Antibody mutations against a sigma-70 region 2 protein

The target is an RNA polymerase sigma-70 region 2 domain-containing protein from Bacillota.

Target sequence: MRKSELLEQLYTQYRYLMYHIAYGILQDHSLAEDAVHAAFLKLAKNNYQISEINCNKTKVFMVIVIRSTALDLYNHNNKFKDVSSLEEQIVEAADDNPTPLELIC

Starting antibody Fv, numbered sequentially along each chain: VH: QVQLVQSGAEVKKPGSSVKVSCKASGGIFRNYVISWVRQAPGQGLEWMGRIIPIRGTTNYAQKFQGRVTITADESTSTAYMELSSLRSEDTAVYYCASQDIFTGPGSGAIDIWGQGTMVTVSS VL: DIQMTQSPSSLSASVGDRVTITCRASQGIYDLLAWYQQKPGKAPKLLIYDNTILHTGVPSRFSGSGSGTDFTFTISSLQPEDIATYYCQQSDPDSSTFGGGTKVEIK

All structures and binding outcomes here are computational predictions, and none has been measured.

Trial 1. What happens to predicted binding with heavy-chain G104H and light-chain Y30I? Result: It gets weaker. Heavy-chain G104, in CDR-H3, makes a backbone hydrogen bond to target R67, while histidine there holds no steady contact. In CDR-L1, position 30 trades packing on target Y16 for target H20. The loop may need glycine's flexibility to reach R67, but either mutation could be responsible.

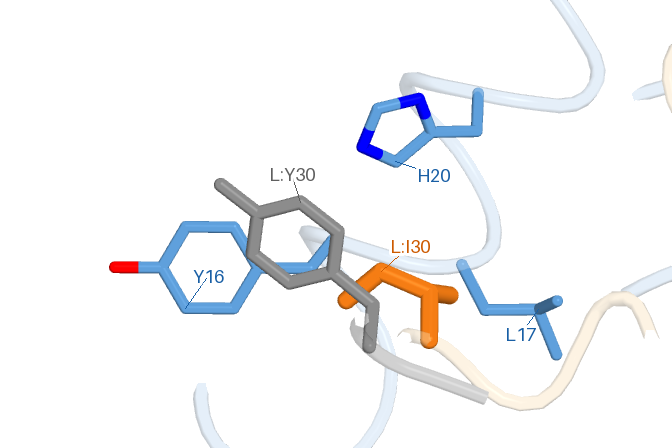
Light-chain Y30I near target Y16, L17 and H20, with the old side chain gray, the new one orange and target residues blue. Dashes in these pictures mark polar contacts in a single prediction; a bond that most other predictions lack is treated as absent in the text.

Trial 2. Rate heavy-chain I54V with light-chain Y30Q for predicted binding: helps, hurts or neutral? Result: Hurts. Heavy-chain I54, in CDR-H2, only grazes target Y74, and the shorter valine loses even that. Light-chain Q30 still lies against target Y16, but without an aromatic ring. Both changes remove nonpolar surface, which may explain the decline.

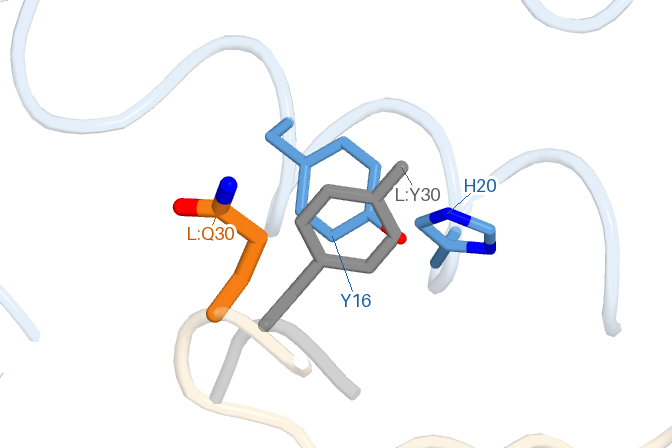
Light-chain Y30Q beside target Y16 and H20.

Trial 3. Is heavy-chain D100Y with light-chain I53P a predicted upgrade? Result: No, a large downgrade. The variant has no reliable pose from which to read contacts. Beforehand, light-chain I53 in CDR-L2 rests on target K59 and V60, while heavy-chain D100 has no stable target contact. Proline could distort CDR-L2, or the bulky tyrosine could disturb CDR-H3.

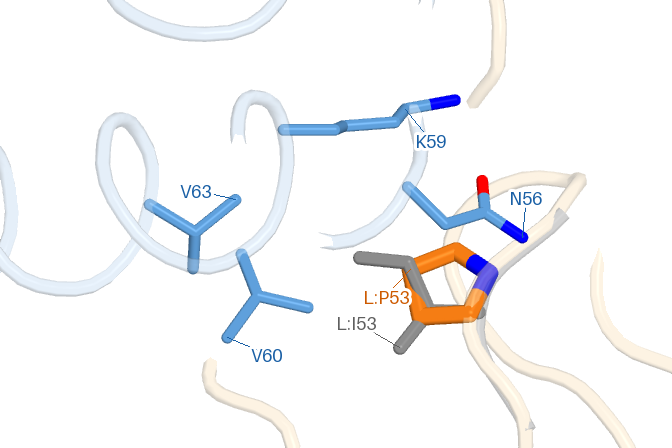
Light-chain I53P, superimposed on the earlier pose, near target N56, K59, V60 and V63.

Trial 4. What do light-chain L32Y and D94S do to predicted affinity? Result: They lower it sharply. Light-chain L32 originally sits against target H20, and D94, in CDR-L3, brushes target Y23 and Q27. The variant cannot be placed with confidence. Tyrosine may be too large for the space beside H20, though the loss of the aspartate could also matter.

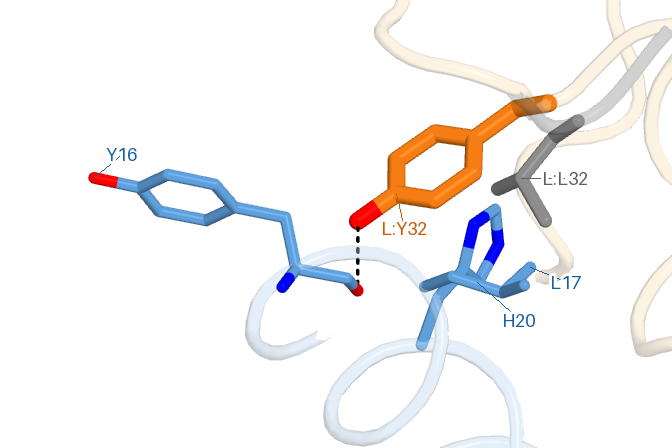
Light-chain L32Y near target Y16, L17 and H20.

Trial 5. Is the light-chain T52F variant predicted to bind more tightly than the best design so far? Result: No, far more weakly. Light-chain T52 hydrogen-bonds to target N56 and K59, with an additional backbone bond to N56. With phenylalanine, no dependable pose emerges. Replacing a small hydroxyl-bearing side chain with a large nonpolar ring probably breaks up this polar anchor.

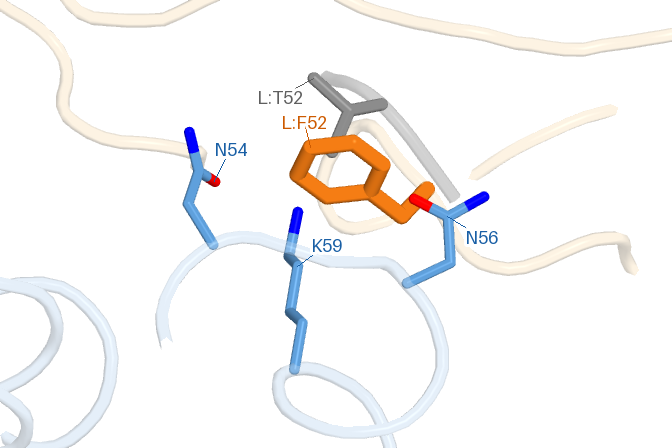
Light-chain T52F near target N54, N56 and K59.

Trial 6. How does predicted binding respond to heavy-chain D100Y with light-chain I53T? Result: It gets much weaker. The pose is again uncertain. Threonine is a milder substitute than proline for the isoleucine covering target K59 and V60, yet the outcome matches trial 3. That casts suspicion on the shared D100Y, although light-chain position 53 may simply tolerate neither replacement.

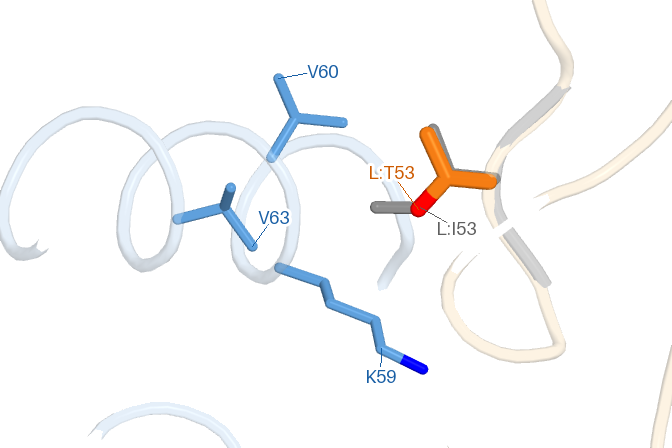
Light-chain I53T, superimposed on the earlier pose, near target K59, V60 and V63.

Trial 7. Does light-chain P93F help, hurt or leave predicted binding alone? Result: It helps. Proline at this CDR-L3 position has no lasting contact, whereas phenylalanine packs against target Y19, H20, Y23 and H29. These ring-bearing residues offer a natural surface for another aromatic ring, which likely explains the gain. P93F is carried forward in the best design so far.

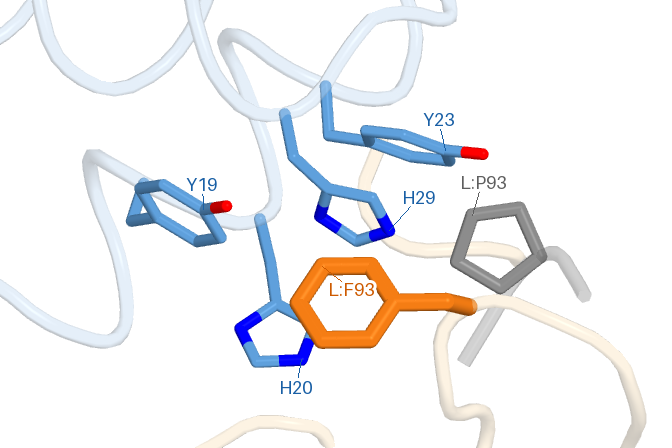
Light-chain P93F among target Y19, H20, Y23 and H29, with the old binder superimposed on the new pose.

Trial 8. With light-chain F93 in place, is light-chain T52F a predicted upgrade? Result: No, a downgrade. The phenylalanine at 52 lies against target K59 and V60, but threonine's hydrogen bonds to target N56 and K59 disappear. Neighboring light-chain D50 also loses its backbone bond to K59 and its packing on target L17. The new nonpolar contact apparently cannot replace this network.

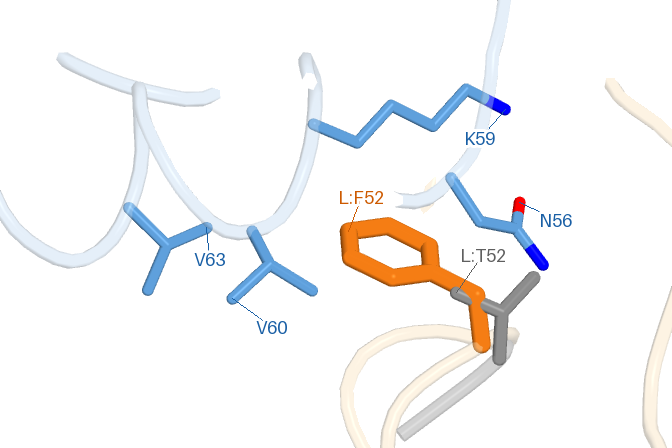
Light-chain T52F near target N56, K59, V60 and V63, with the old binder superimposed on the new pose.

Trial 9. What do heavy-chain S107Y and light-chain F93P do to predicted affinity? Result: They lower it. Heavy-chain S107, in CDR-H3, only skims target L17 and I21, and tyrosine there reaches target G24. Restoring light-chain P93, however, keeps only target Y23 from the aromatic patch. Given trial 7, losing the phenylalanine is the likelier cause.

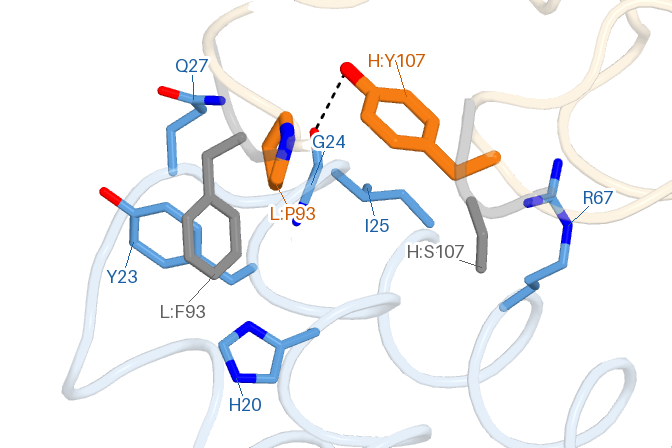
Light-chain F93P and heavy-chain S107Y near target H20, Y23, G24, I25, Q27 and R67, with the old binder superimposed on the new pose.

Trial 10. Is the variant with heavy-chain I54L and S107Y predicted to bind more tightly than the best design so far? Result: Yes, more tightly. Heavy-chain I54 by now packs on target Y74, and leucine keeps that contact. Heavy-chain Y107 spreads over target H20, I21 and G24, while light-chain D92 gains a hydrogen bond to H20. The ring plausibly fills space that serine leaves open, though the two mutations' shares cannot be separated. Both are carried forward.

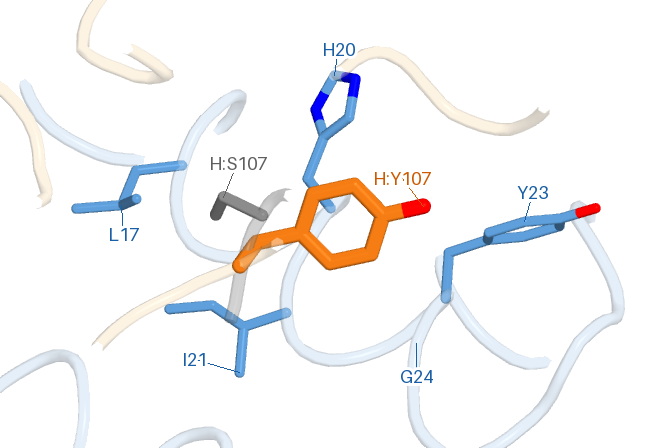
Heavy-chain S107Y beside target L17, H20, I21, Y23 and G24.

Trial 11. What happens to predicted binding with heavy-chain I101P and light-chain T52V? Result: It gets weaker. Heavy-chain I101, in CDR-H3, packs on target I25, whereas proline makes only glancing contact with target G24, I25 and R67. Valine is about threonine's size but lacks its hydroxyl, and it rests on target N56, K59 and V60 without the hydrogen bonds. Either loss could account for the decline.

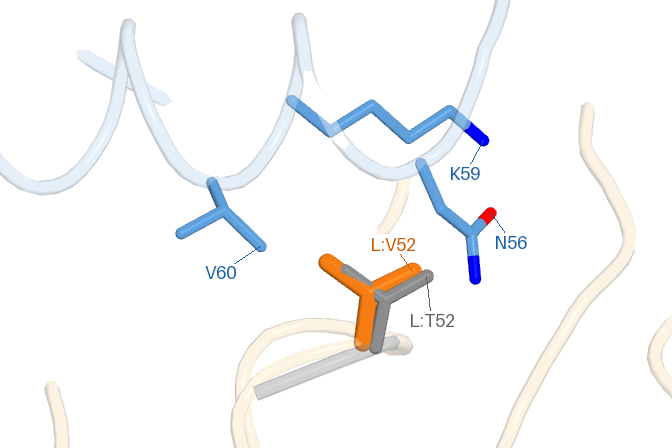
Light-chain T52V near target N56, K59 and V60, with the old binder superimposed on the new pose.

Trial 12. Rate heavy-chain I52N with I101L for predicted binding: helps, hurts or neutral? Result: Helps. In CDR-H2, asparagine keeps isoleucine's packing on target Q27 and adds a hydrogen bond to the backbone of target G24. Heavy-chain position 101 shifts its packing from target I25 to G24 and gains a backbone bond to target R67. Glycine leaves the target helix open to close approach, which may suit both new residues. They are carried forward together.

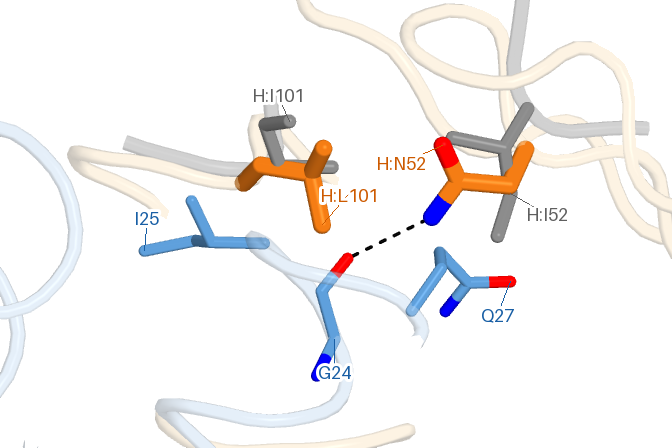
Heavy-chain I101L and I52N near target G24, I25 and Q27.

Trial 13. Is heavy-chain I110L a predicted upgrade? Result: No, more of a sidegrade. Neither residue at this CDR-H3 position engages the target steadily, so a conservative swap has little to change. Heavy-chain F102 picks up contact with target V91 without evident benefit, and the mutation is not kept.

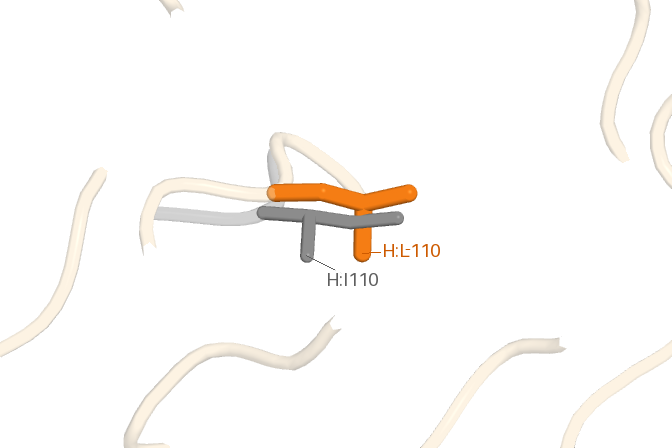
Heavy-chain I110L, with no target residue close enough to be drawn.

Trial 14. What do heavy-chain G108F and light-chain L32F do to predicted affinity? Result: They lower it greatly. Heavy-chain F108 makes a new contact with target H20, and light-chain F32 keeps leucine's contacts with target L17 and H20. Elsewhere, heavy-chain N52 and L101 let go of target G24, and heavy-chain G106 loses its backbone bond to target R67. Two more rings around H20 may crowd the site and displace the heavy-chain loops.

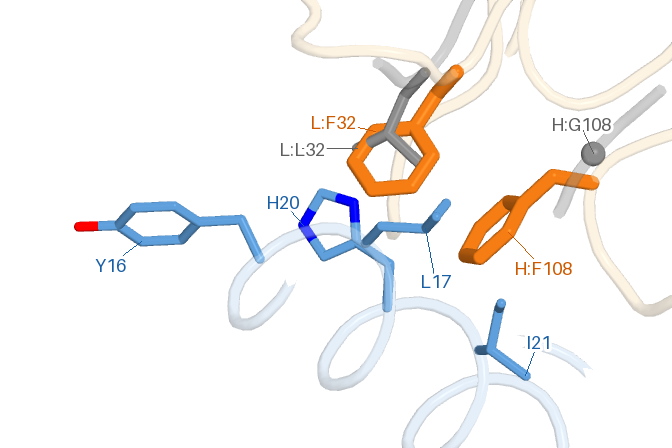
Light-chain L32F and heavy-chain G108F near target Y16, L17, H20 and I21.

Trial 15. Is the light-chain T52H variant predicted to bind more tightly than the best design so far? Result: No, more weakly. Histidine preserves the backbone bond to target N56 but loses threonine's side-chain bonds to target N56 and K59. Light-chain I53 also comes off target V60. Polarity alone seems insufficient here, and the site appears to need a compact, well-placed hydroxyl.

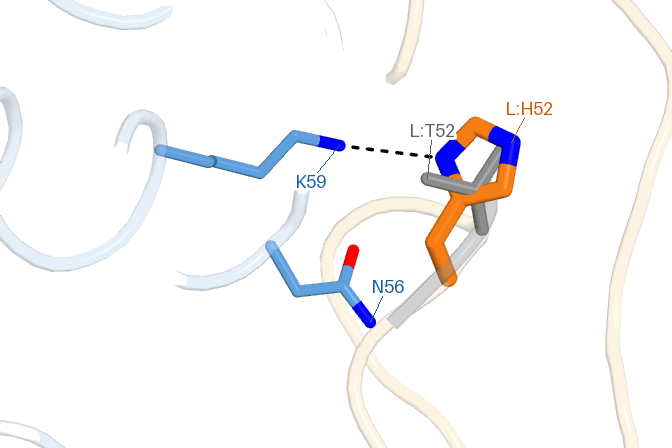
Light-chain T52H beside target N56 and K59.

Trial 16. How does predicted binding respond to light-chain Y30F with D31F? Result: It gets much weaker. Light-chain F30 retains tyrosine's packing on target Y16. Light-chain D31 forms a salt bridge with target K59, which phenylalanine exchanges for packing on target Q13 and Y14. The lost charge pair is the likelier cause, although neither mutation is tested alone.

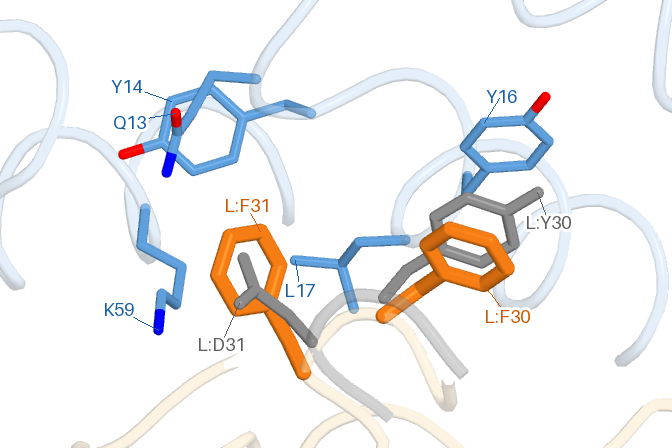
Light-chain D31F and Y30F near target Q13, Y14, Y16, L17 and K59.

Trial 17. Rate heavy-chain G106F with I110L for predicted binding: helps, hurts or neutral? Result: Neutral. Heavy-chain F106 gives up glycine's backbone bond to target R67 and packs on target L17, I21, K59 and V63, while position 110 stays out of contact. Heavy-chain D100 gains a backbone bond to R67, but light-chain T52 loses its bond to K59 and heavy-chain L101 leaves target G24. Gains and losses seem to cancel, and neither mutation is kept.

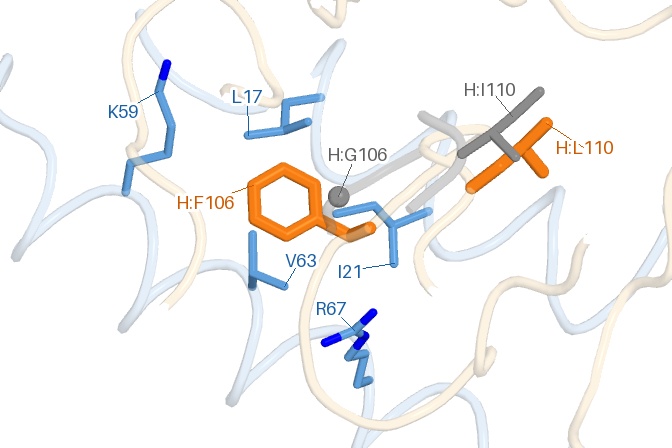
Heavy-chain G106F and I110L, shown with target L17, I21, K59, V63 and R67.

Trial 18. Is heavy-chain L101P with Y107F a predicted upgrade? Result: No, a large downgrade. Heavy-chain P101 loses leucine's backbone bond to target R67 and only brushes target G24 and I25. Heavy-chain F107 still covers target H20 and G24 but trades target I21 for Y23. The pose shifts, and heavy-chain N52 and R55 lose their bonds to the backbone of target G24 and L26. Proline may misshape CDR-H3, as it may in trial 11, but the missing tyrosine hydroxyl could contribute.

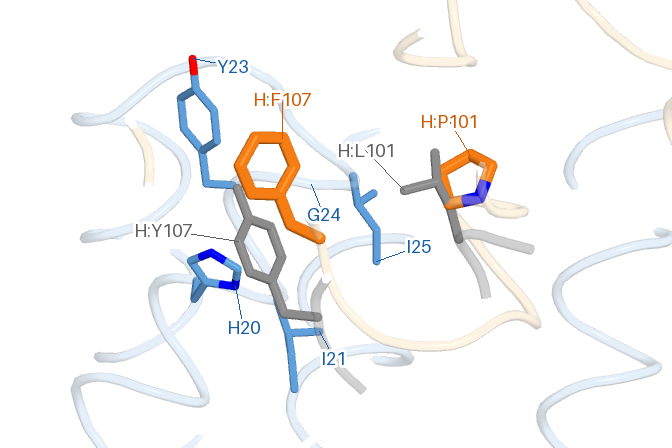
Heavy-chain Y107F and L101P near target H20, I21, Y23, G24 and I25.

The best design overall comes from trial 12 and carries heavy-chain I52N, I54L, I101L and S107Y with light-chain P93F. It is predicted to bind far better than the starting antibody, with a confidently modelled interface.

Final sequence: VH: QVQLVQSGAEVKKPGSSVKVSCKASGGIFRNYVISWVRQAPGQGLEWMGRINPLRGTTNYAQKFQGRVTITADESTSTAYMELSSLRSEDTAVYYCASQDLFTGPGYGAIDIWGQGTMVTVSS VL: DIQMTQSPSSLSASVGDRVTITCRASQGIYDLLAWYQQKPGKAPKLLIYDNTILHTGVPSRFSGSGSGTDFTFTISSLQPEDIATYYCQQSDFDSSTFGGGTKVEIK

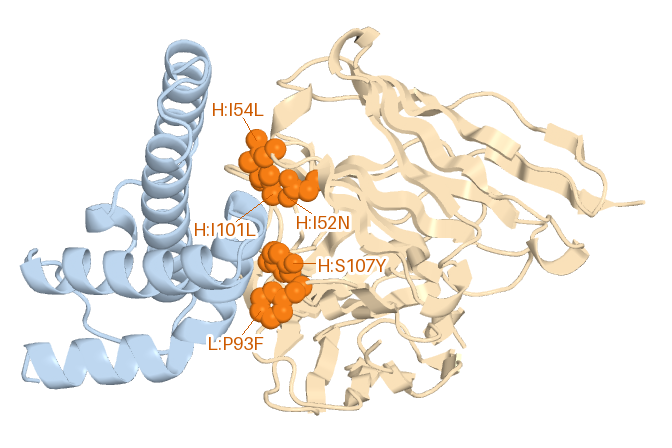
The whole final complex, with the target pale blue, the binder pale orange and side chains that differ from the start shown as orange spheres.

Against this target, the predictions favor an aromatic ring at light-chain 93, facing target Y19, H20, Y23 and H29. This is the one gain traced to a single mutation. They also favor the combination of heavy-chain Y107 over target H20, I21 and G24, leucines at heavy-chain 54 and 101 against target Y74 and G24 respectively, and heavy-chain N52 bonding to the G24 backbone. Heavy-chain F102 adds nonpolar cover for target I25 and L71.

Around that packing, the predictions favor keeping the polar anchors: the small hydroxyl of light-chain T52 at target N56 and K59, the negative charge of light-chain D31 at K59, and a CDR-H3 backbone, including G104, that can hydrogen-bond to target R67. Light-chain Y30, L32 and I53 are best retained as the packing partners of target Y16, H20 and V60 respectively.

The predictions disfavor every replacement tried for light-chain T52. On the less certain evidence of paired mutations, they also disfavor proline at heavy-chain 101, tyrosine at heavy-chain 100, and rings at light-chain 31, light-chain 32 or heavy-chain 108. Added bulk appears to pay where it covers open target surface and leaves the existing hydrogen bonds and salt bridge intact.